The target is the thiosulfate sulfurtransferase GlpE from Gammaproteobacteria.

Target sequence (residues cited without a prefix): MQRHFKHISVEDARSLMAEEAVQLVDIRDPDSHAQNHIQGSIRVDNQNLKEFLDQADRKVPLIVYCYHGNASQSAAEFMGQQGFEQAYSLDGGFKRWHDLSQMDHSG

Starting antibody Fv (heavy chain H: and light chain L:, each numbered sequentially): VH: EVQLVESGGGLVKPGGSLKLSCAASGFDIDNNLMSWVRQTPEKRLEWVAMIWDDEDLIYYPDSVKGRFTISRDNAKNTLYLQMSSLRSEDTAMYYCARVNVFQGTDYWGQGTLVTVSA VL: DIQMTQSPASQSASLGESVTITCLASQTLLFSVAWYQQKPGKSPQLLIYAADILEDGVPSRFSGSGSGTKFSFKISSLQAEDFVSYYCQQYRVTPYTFGGGTKLEIK

In silico complex, binder last:
């Protein structure tokens, strides 16, 4: 069975975001997103999924993240099945992203 | 509070028809992926229909394709399953359920029993 | 269709023991596995999704693990209310399919 998504590291995600327009989706709970999230990300859950799918450009790279990078793999697979040409799951999720951002500031 | 309440089950002869209803409250079905899941007397669970809130994606497994039709009335917040050409193997408890593609089936109704026998 | 082979079909155990139920998928699922509890006369209730994430309100004695094709569900320190039926489900590819179930009985 072919996968419909790819893994992407935080470092590679930053590089892709610097080079291209990227769609960034947070599948964490509302309180986690409100407390802190990757700038420019849209929180997607069951209630707004149809609207997101109707409006999104399938040709623009999509990065999906959760807190640790596991559940986002299944979500990115679903998005790839919906026709996103470049669907990614962020390895390490928001936790890894945040940790690396803190290292940059302490640096 | 999310609730799903099924109705319309009963006894029907083979070849007959029956229409199930599922009244939803606590959320709007028009923004949700909705489904019917049945449980046979042998306790096997089988997914038998799924519909997006705008009816763009409708799915049936081969076992019911052509005989069952899922539909929704968003104004009444109600999901339907029209069953026709019923067979004895369609005897089951029929559950209305909300599907979360990230989390599986997160809410189930109480079920309505359909019995198909001569 | 993806076949989910759930074992055992039934299991006897005593209060306070631990049990493990497994599901084998005929194709890889990444993390798209859910586990349901069904009490007699009631509908199934979601316990675990994305292989290892507990639904809100689910006691921590329940846990899940696995990825790909082999998934496990464990109940630690069995309570009287846990002696009911359990089902796995894959939700990666339509049609979504269920394991055959496991009935847990008090010894």
């Amino acid at each position: 069975m072919q996968r419909h998504f790819k893994h992407i590291s935080v470092e590679d995600a930053r590089s892709l975001m610097a080079e291209e327009a990227v769609q960034l989706v947070d599948i964490r709970d509302p309180d986690s997103h409100a407390q802190n999230h990757i700038q420019g990300s849209i929180r997607v859950d069951n209630q707004n999924l149809k609207e997101f799918l109707d409006q999104a450009d399938r040709k623009v790279p999509l990065i999906v993240y959760c807190y640790h990078g596991n559940a986002s793999q299944s979500a990115a697979e679903f998005m790839g099945q919906q026709g996103f040409e470049q669907a990614y799951s962020l390895d390490g999720g928001f936790k890894r992203w945040h940790d690396l951002s803190q290292m940059d500031h302490s640096g | 509070e999310v609730q799903l309440v099924e109705s319309g089950g009963g006894l029907v002869k083979p070849g007959g028809s029956l229409k199930l209803s599922c009244a939803a409250s606590g959320f709007d079905i028009d923004n949700n992926l909705m489904s019917w899941v049945r449980q046979t007397p042998e306790k096997r669970l089988e997914w038998v229909a799924m519909i997006w809130d705008d009816e763009d994606l409708i799915y049936y497994p081969d076992s019911v394709k052509g005989r069952f039709t899922i539909s929704r009335d968003n104004a009444k917040n109600t999901l339907y399953l029209q069953m026709s050409s019923l067979r004895s193997e369609d005897t089951a408890m029929y559950y209305c359920a909300r599907v979360n593609v990230f989390q599986g089936t997160d809410y189930w109704g109480q079920g309505t029993l359909v019995t198909v026998s001569a | 269709d993806i076949q989910m082979t759930q074992s055992p079909a039934s299991q006897s155990a005593s209060l306070g023991e631990s049990v493990t139920i497994t599901c084998l998928a005929s194709q890889t699922l990444l993390f798209s596995v859910a586990w349901y509890q069904q009490k007699p006369g009631k509908s199934p209730q979601l316990l675990i999704y994305a292989a290892d994430i507990l639904e809100d309100g689910v006691p921590s004695r329940f846990s899940g693990s696995g990825s790909g094709t082999k998934f496990s569900f464990k109940i630690s320190s069995l309570q009287a209310e846990d002696f009911v039926s359990y089902y796995c489900q894959q939700y990666r590819v339509t049609p979504y399919t269920f394991g055959g179930g496991t009935k847990l009985e008090i010894k």

All structures and binding outcomes here are computed predictions, not measurements.

The L:F31L variant should bind the target far less tightly than the starting design, which serves as the reference. L:Phe31, in CDR-L1, lies against the target's Asn70 and Gln73 and hydrogen-bonds to Ser74 through its backbone. With leucine, no reliable binding mode emerges, suggesting that the starting interface depends on the flat ring against these polar side chains.

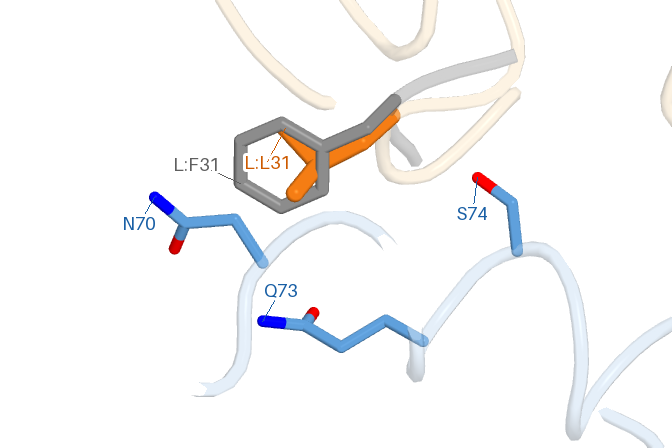
L:F31L beside Asn70, Gln73 and Ser74, with the old side chain in gray, the new one in orange and target residues in blue. Only one of the repeated predictions is pictured each time, with dashes for its possible hydrogen bonds; the text goes by what most predictions agree on, which may be fewer bonds.

For the design combining H:W52L, L:T28N and L:R92D, predicted affinity is similar to that of the reference. H:Trp52 covers Leu49, Lys50, Leu53 and Phe78, whereas leucine only grazes the first three. L:Asn28 trades a marginal contact with Met1 for one with Arg3. L:Asp92 gives up the arginine's contacts with Met1, Glu77 and Gln81 but forms a salt bridge with Arg3, which may offset the losses. The mutations are not kept.

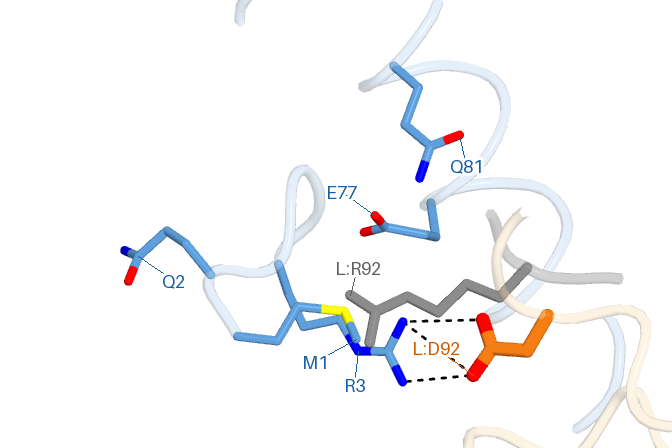
L:R92D with target residues Met1, Arg3, Glu77 and Gln81.

If H:N31K were made, binding would probably be unaffected. Both side chains at this CDR-H1 position only brush Asn46 and Gln47, so the added charge appears to find no use. The reference stays.

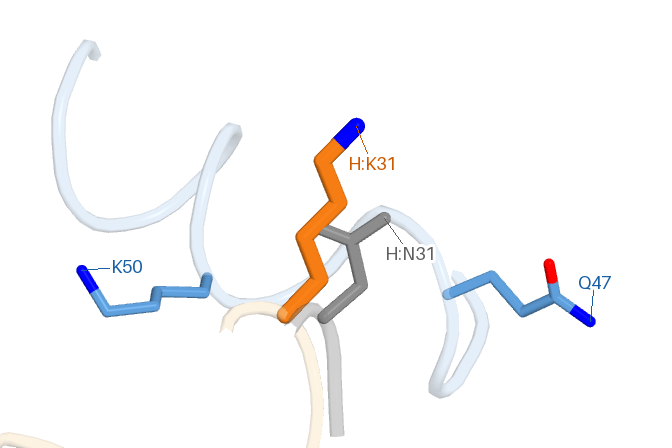
H:N31K with target residues Gln47 and Lys50.

A design with H:F102M, L:Q27D and L:F31W should bind much more weakly than the reference. It cannot be placed reliably on the target. In the reference, H:Phe102 of CDR-H3 sits in a largely hydrophobic site formed by Ile27, Val44, Asp45, Leu49 and Ala75, and L:Gln27 rests on Met1. Flexible methionine may fill that site poorly, or tryptophan may crowd Asn70 and Gln73, but the effects cannot be separated.

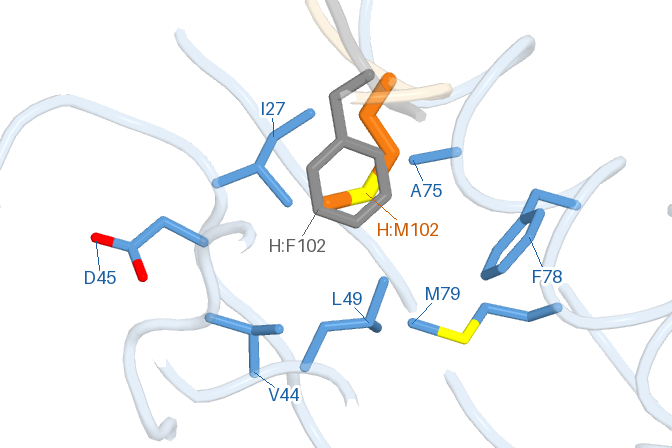
H:F102M among target residues Ile27, Val44, Leu49, Ala75 and Phe78.

With H:E55L, L:L30Y and L:F31Y, predicted affinity is far lower than for the reference. H:Glu55 has no lasting target contact, while L:Leu30 lies against Phe5 and Glu77, next to L:Phe31. The variant has no dependable bound structure. A bulky ring at L:30 might not fit, although no single mutation can be blamed.

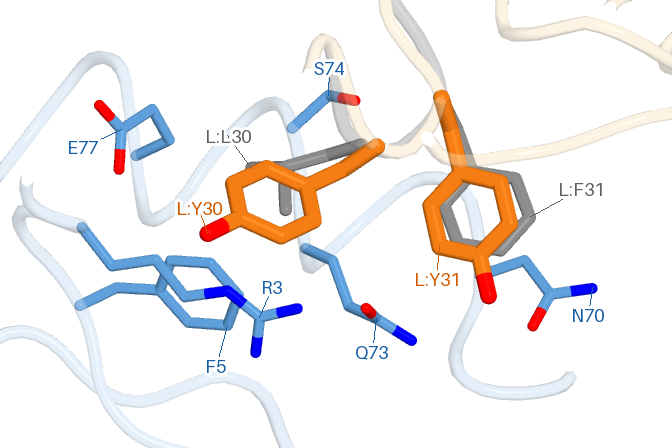
L:L30Y and L:F31Y overlaid on the reference pose, near Phe5, Asn70, Gln73 and Glu77.

If H:N32R, H:D53F and H:I58K were made, binding would probably be greatly improved. In CDR-H2, H:Asp53 touches only Lys50, whereas phenylalanine reaches Leu49 as well, and H:Trp52 shifts from this patch toward Gln82. H:Arg32 lies against Asn46 instead of hydrogen-bonding to it, and Asn46 gains hydrogen bonds from H:Asn100 and the H:Val101 backbone. Neither residue at H:58 makes a steady contact. Better hydrophobic coverage and tighter polar pairing are both plausible causes. This design becomes the reference.

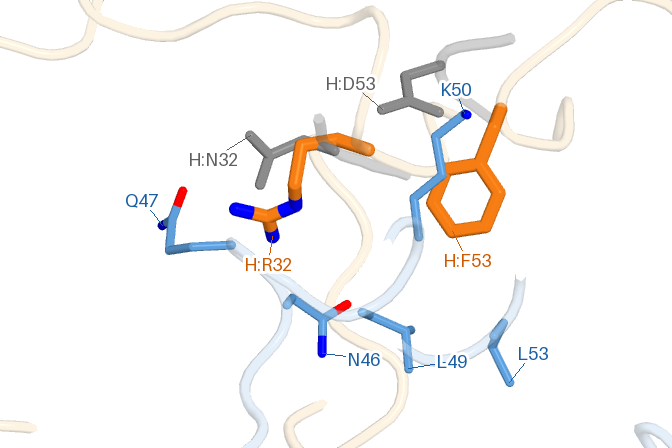
H:D53F and H:N32R with target residues Asn46, Gln47, Leu49 and Lys50.

The variant carrying H:F53V, L:L29F and L:S32D should bind far less tightly than the new reference. No credible complex is obtained. Valine may be too short to reach Leu49 and Lys50 as H:Phe53 does. The other mutations put a ring at L:29, which only skims Ser74, and a charge at L:32, which hydrogen-bonds to it. Any of the three could be responsible.

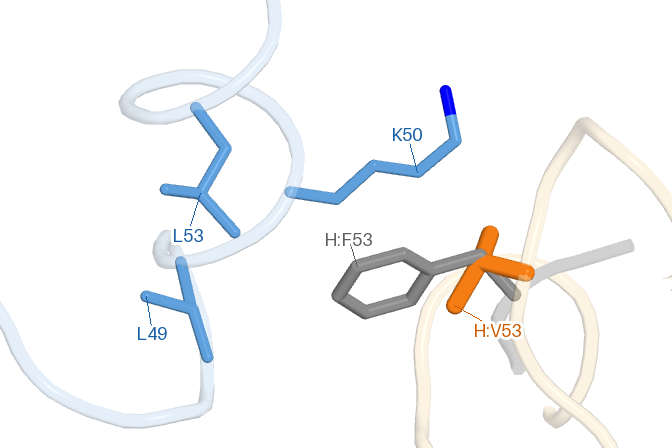
H:F53V overlaid on the reference pose, beside Leu49, Lys50 and Leu53.

For H:E55G, predicted affinity is similar to that of the reference. Neither glutamate nor glycine at this CDR-H2 position engages the target consistently, so the side chain appears dispensable. The mutation is not adopted.

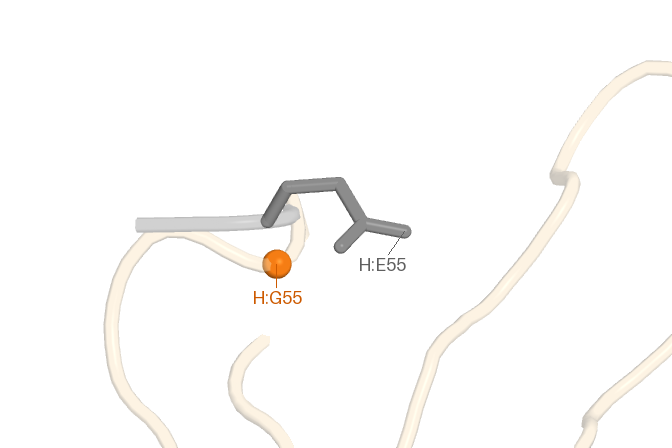
H:E55G, with no target residue near enough to be drawn.

If L:S32A were made, binding would probably be improved. L:Ser32 hydrogen-bonds to Ser74 through both side chain and backbone, while alanine hardly touches it. Elsewhere, L:Leu30 settles against Ser74 and L:Ile53 against Tyr67, although H:Val101 loses Leu49 and two light-chain contacts with Met1 disappear. Removing the hydroxyl may let the light chain seat more favorably, outweighing the lost hydrogen bonds. This design becomes the reference.

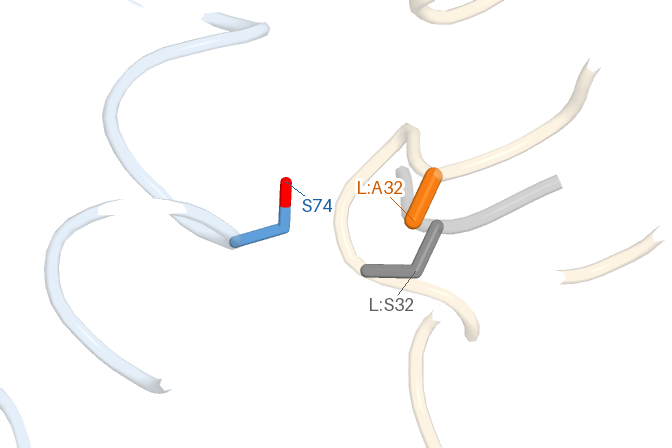
L:S32A beside target residue Ser74.

A design with H:L57K, H:Q103K and L:F31Y should bind more tightly than the reference. H:Leu57 has no steady partner, but the longer, polar lysine donates a hydrogen bond to Gln82. H:103 remains without a regular contact, and L:Tyr31 lies on Asn70 and Gln73 as phenylalanine does. H:Val101 regains Leu49, and L:Gln27 regains Met1. The bond to Gln82 is a plausible contributor, though it is not tested alone. All three mutations pass into the reference.

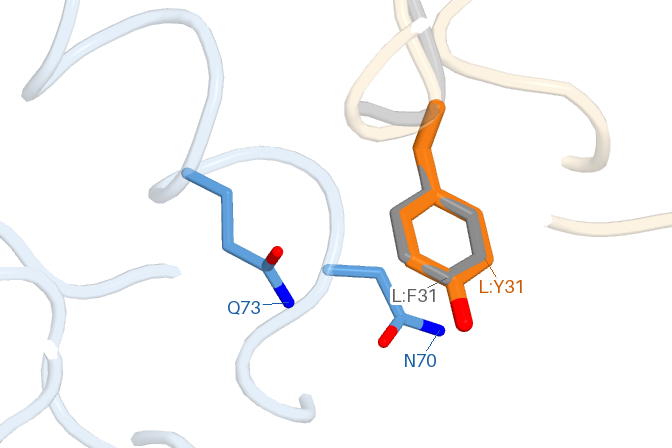
L:F31Y with target residues Asn70 and Gln73.

With H:N100R, L:A50T and L:I53T, predicted affinity is far lower than for the reference. Arginine still touches Asn46 but lacks the hydrogen bond made by H:Asn100. In CDR-L2, L:Thr50 keeps the contact with Ala71, whereas the smaller, more polar L:Thr53 loses Tyr67. H:Asn31 also loses Gln47 and Lys50, and H:Phe102 exchanges Val44 for Phe78. The penalty may therefore come from either chain.

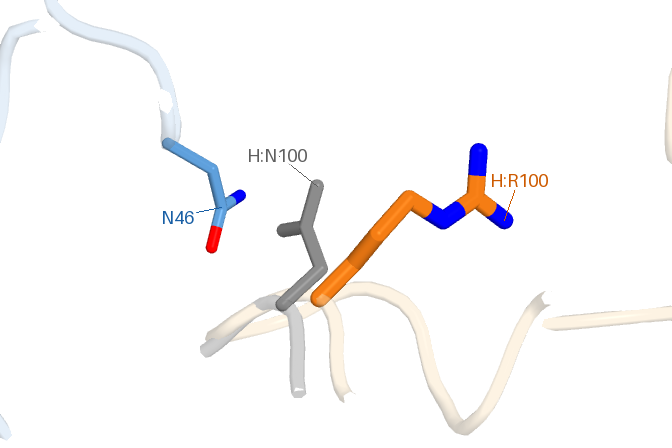
H:N100R beside target residue Asn46.

If L:Y91A were made, binding would probably be compromised. Neither residue at this CDR-L3 position holds a steady target contact. With alanine, however, L:Leu30 loses Ser74 and Glu77 and L:Ile53 loses Tyr67, while L:Tyr31 gains a hydrogen bond to Asn70. The ring of L:Tyr91 likely acts indirectly, by supporting the neighboring loops, and it is retained.

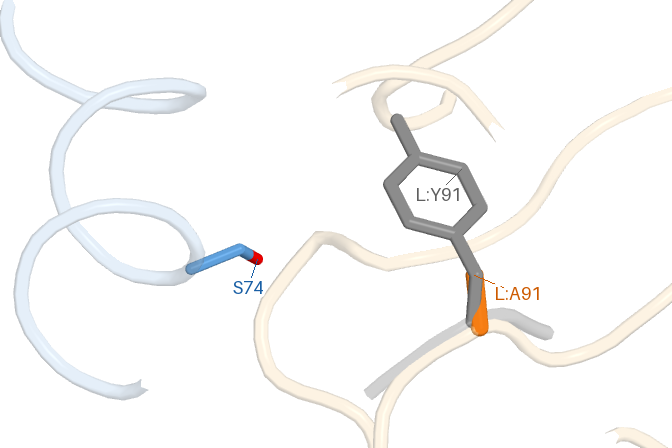
L:Y91A near target residue Ser74.

The L:Y31F variant should bind about as well as the reference. Both rings lie against Asn70 and Gln73, so the hydroxyl appears to add little. This reversion suggests that the earlier gain with H:L57K, H:Q103K and L:F31Y comes from one or both lysines. The reference keeps tyrosine.

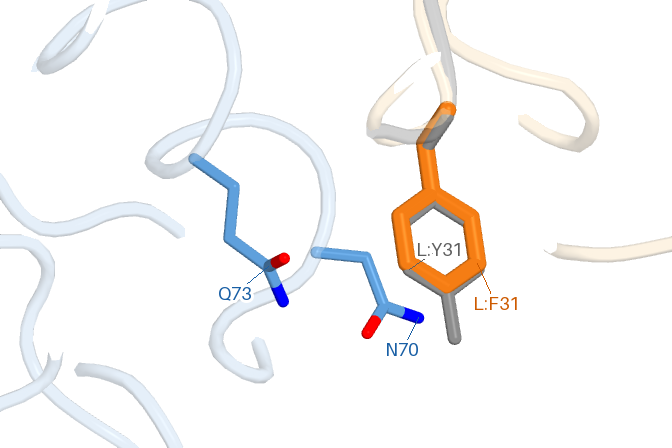
L:Y31F with target residues Asn70 and Gln73.

For the combination of H:R32A, H:F102G and L:L30V, predicted affinity is far lower than for the reference. All three shorten side chains at the interface: H:Arg32 on Asn46, H:Phe102 on Ile27, Val44, Asp45 and Ala75, and L:Leu30 on Phe5, Gln73, Ser74 and Glu77. No well-defined complex remains. Glycine would leave the hydrophobic site empty, a likely but unproven cause.

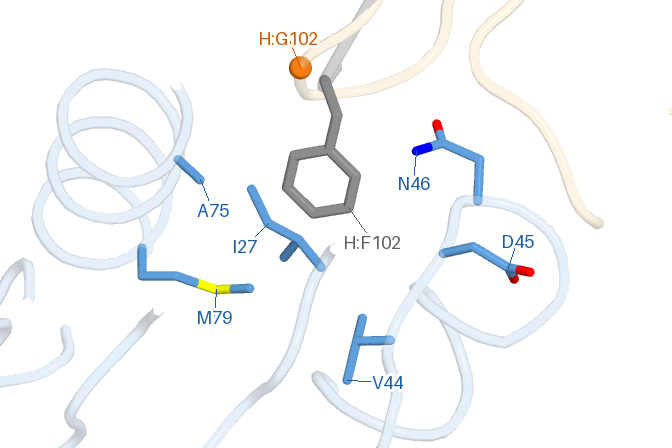
H:F102G overlaid on the reference pose, among Ile27, Val44, Asp45 and Ala75.

If H:W52Y, H:F53L and H:V101I were made, binding would probably be severely compromised. In the reference, these three positions together cover Leu49, Lys50, Leu53, Phe78 and Gln82, and the H:Val101 backbone bonds to Asn46. The variant adopts no convincing binding mode. Each substitution is chemically conservative, so this surface may demand a particular shape as well as hydrophobicity.

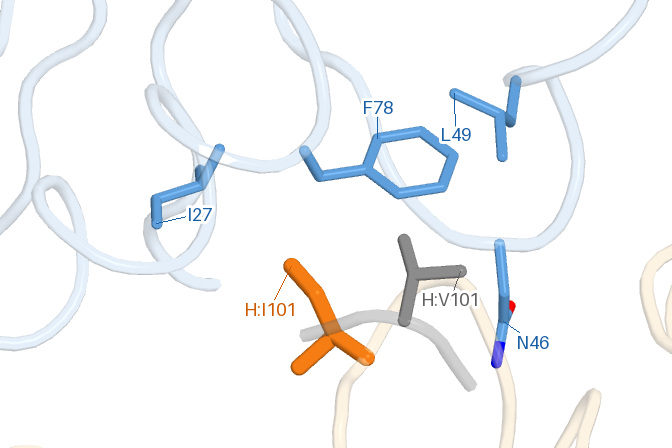
H:V101I with target residues Ile27, Asn46, Leu49 and Phe78.

A design with H:R32L, L:L30S and L:Y31A should bind less tightly than the reference. H:Leu32 still touches Asn46, but the hydrogen bonds from H:Asn100 and H:Val101 to that residue give way to one from the H:Val99 backbone, and H:Asn31 loses its bond to Gln47. L:Ser30 keeps Phe5 and Gln73 and forms a main-chain hydrogen bond with Ser74, but loses Glu77. L:Ala31 reaches Asn70 alone. The complex holds together without a ring at L:31, though reduced coverage and fewer heavy-chain hydrogen bonds probably weaken it.

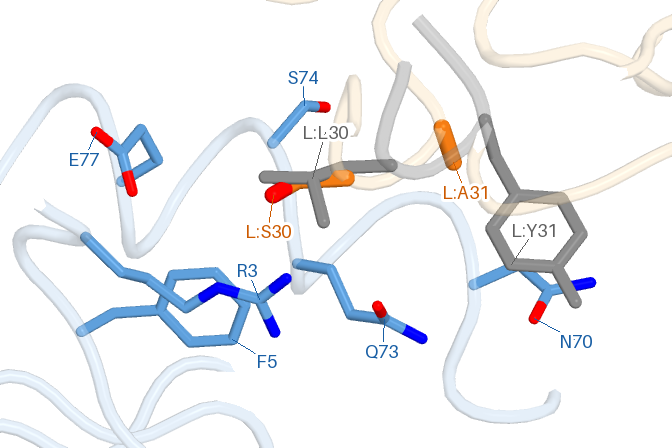
L:L30S and L:Y31A with target residues Phe5, Asn70, Gln73, Ser74 and Glu77.

With H:R32K, L:L30I and L:V93I, predicted affinity is similar to that of the reference. H:Lys32 hydrogen-bonds to Gln47 instead of resting on Asn46, whose bonds again shift from H:Asn100 and H:Val101 to H:Val99. L:Ile30 keeps Phe5, Gln73 and Glu77 and swaps Ser74 for Arg3. L:Ile93 leaves Met1 and only grazes Gln81. L:Arg92 gains contacts with Gln2 and Glu77, while L:Ile53 loses Tyr67. The exchanges appear to balance, and the reference is unchanged.

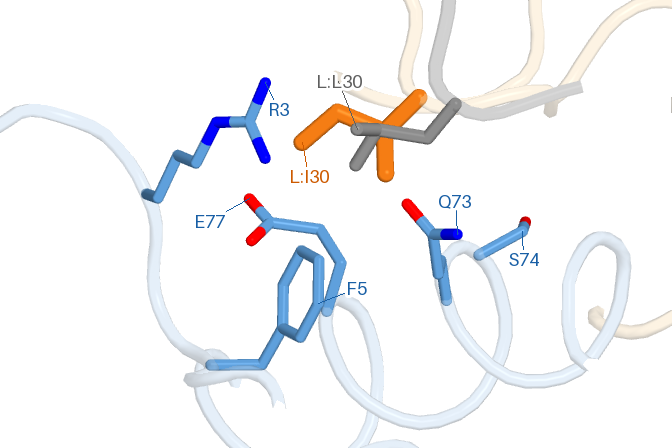
L:L30I with target residues Arg3, Phe5, Gln73, Ser74 and Glu77.

The best design overall carries H:N32R, H:D53F, H:L57K, H:I58K, H:Q103K, L:F31Y and L:S32A. It has a confidently modelled interface and is predicted to bind far more tightly than the starting design.

Final sequence: VH: EVQLVESGGGLVKPGGSLKLSCAASGFDIDNRLMSWVRQTPEKRLEWVAMIWFDEDKKYYPDSVKGRFTISRDNAKNTLYLQMSSLRSEDTAMYYCARVNVFKGTDYWGQGTLVTVSA VL: DIQMTQSPASQSASLGESVTITCLASQTLLYAVAWYQQKPGKSPQLLIYAADILEDGVPSRFSGSGSGTKFSFKISSLQAEDFVSYYCQQYRVTPYTFGGGTKLEIK

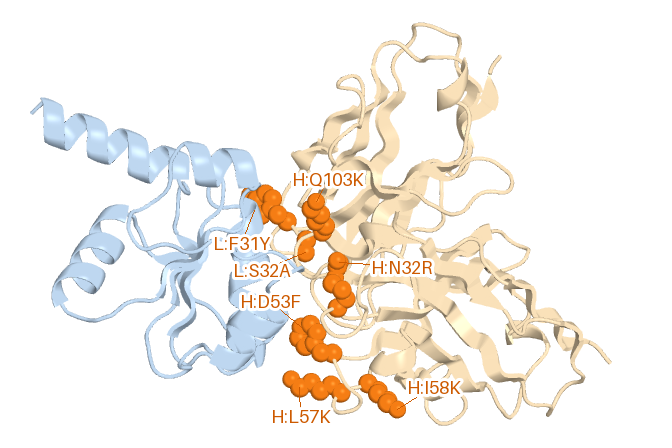
The final complex, with the target in pale blue, the binder in pale orange and side chains that differ from the start as orange spheres.

Against GlpE, the predictions favor a heavy chain that covers the hydrophobic surface running from Ile27 and Val44 to Leu49, Leu53 and Phe78. Phenylalanine at H:102 and H:53 and valine at H:101 do this, alongside H:Trp52, which appears more replaceable. Polar partners complete the fit: H:Asn100 and the CDR-H3 backbone for Asn46, a long basic residue at H:32 near Asn46 and Gln47, and lysine at H:57 for Gln82. Most of these preferences rest on combined mutations and remain tentative.

On the light chain, the predictions favor phenylalanine or tyrosine at L:31 against Asn70 and Gln73, leucine or isoleucine at L:30 against Phe5 and Glu77, and alanine rather than serine at L:32 beside Ser74. L:Ile53 on Tyr67 and the supporting ring of L:Tyr91 are best preserved, while H:31 and H:55 offer some latitude. The changes most clearly to avoid are leucine at L:31 and alanine at L:91, each predicted to weaken binding on its own. Replacing H:Phe53, H:Asn100 or H:Phe102, or placing a charge at L:32, also warrants caution, since every design that does so is predicted to bind far more weakly.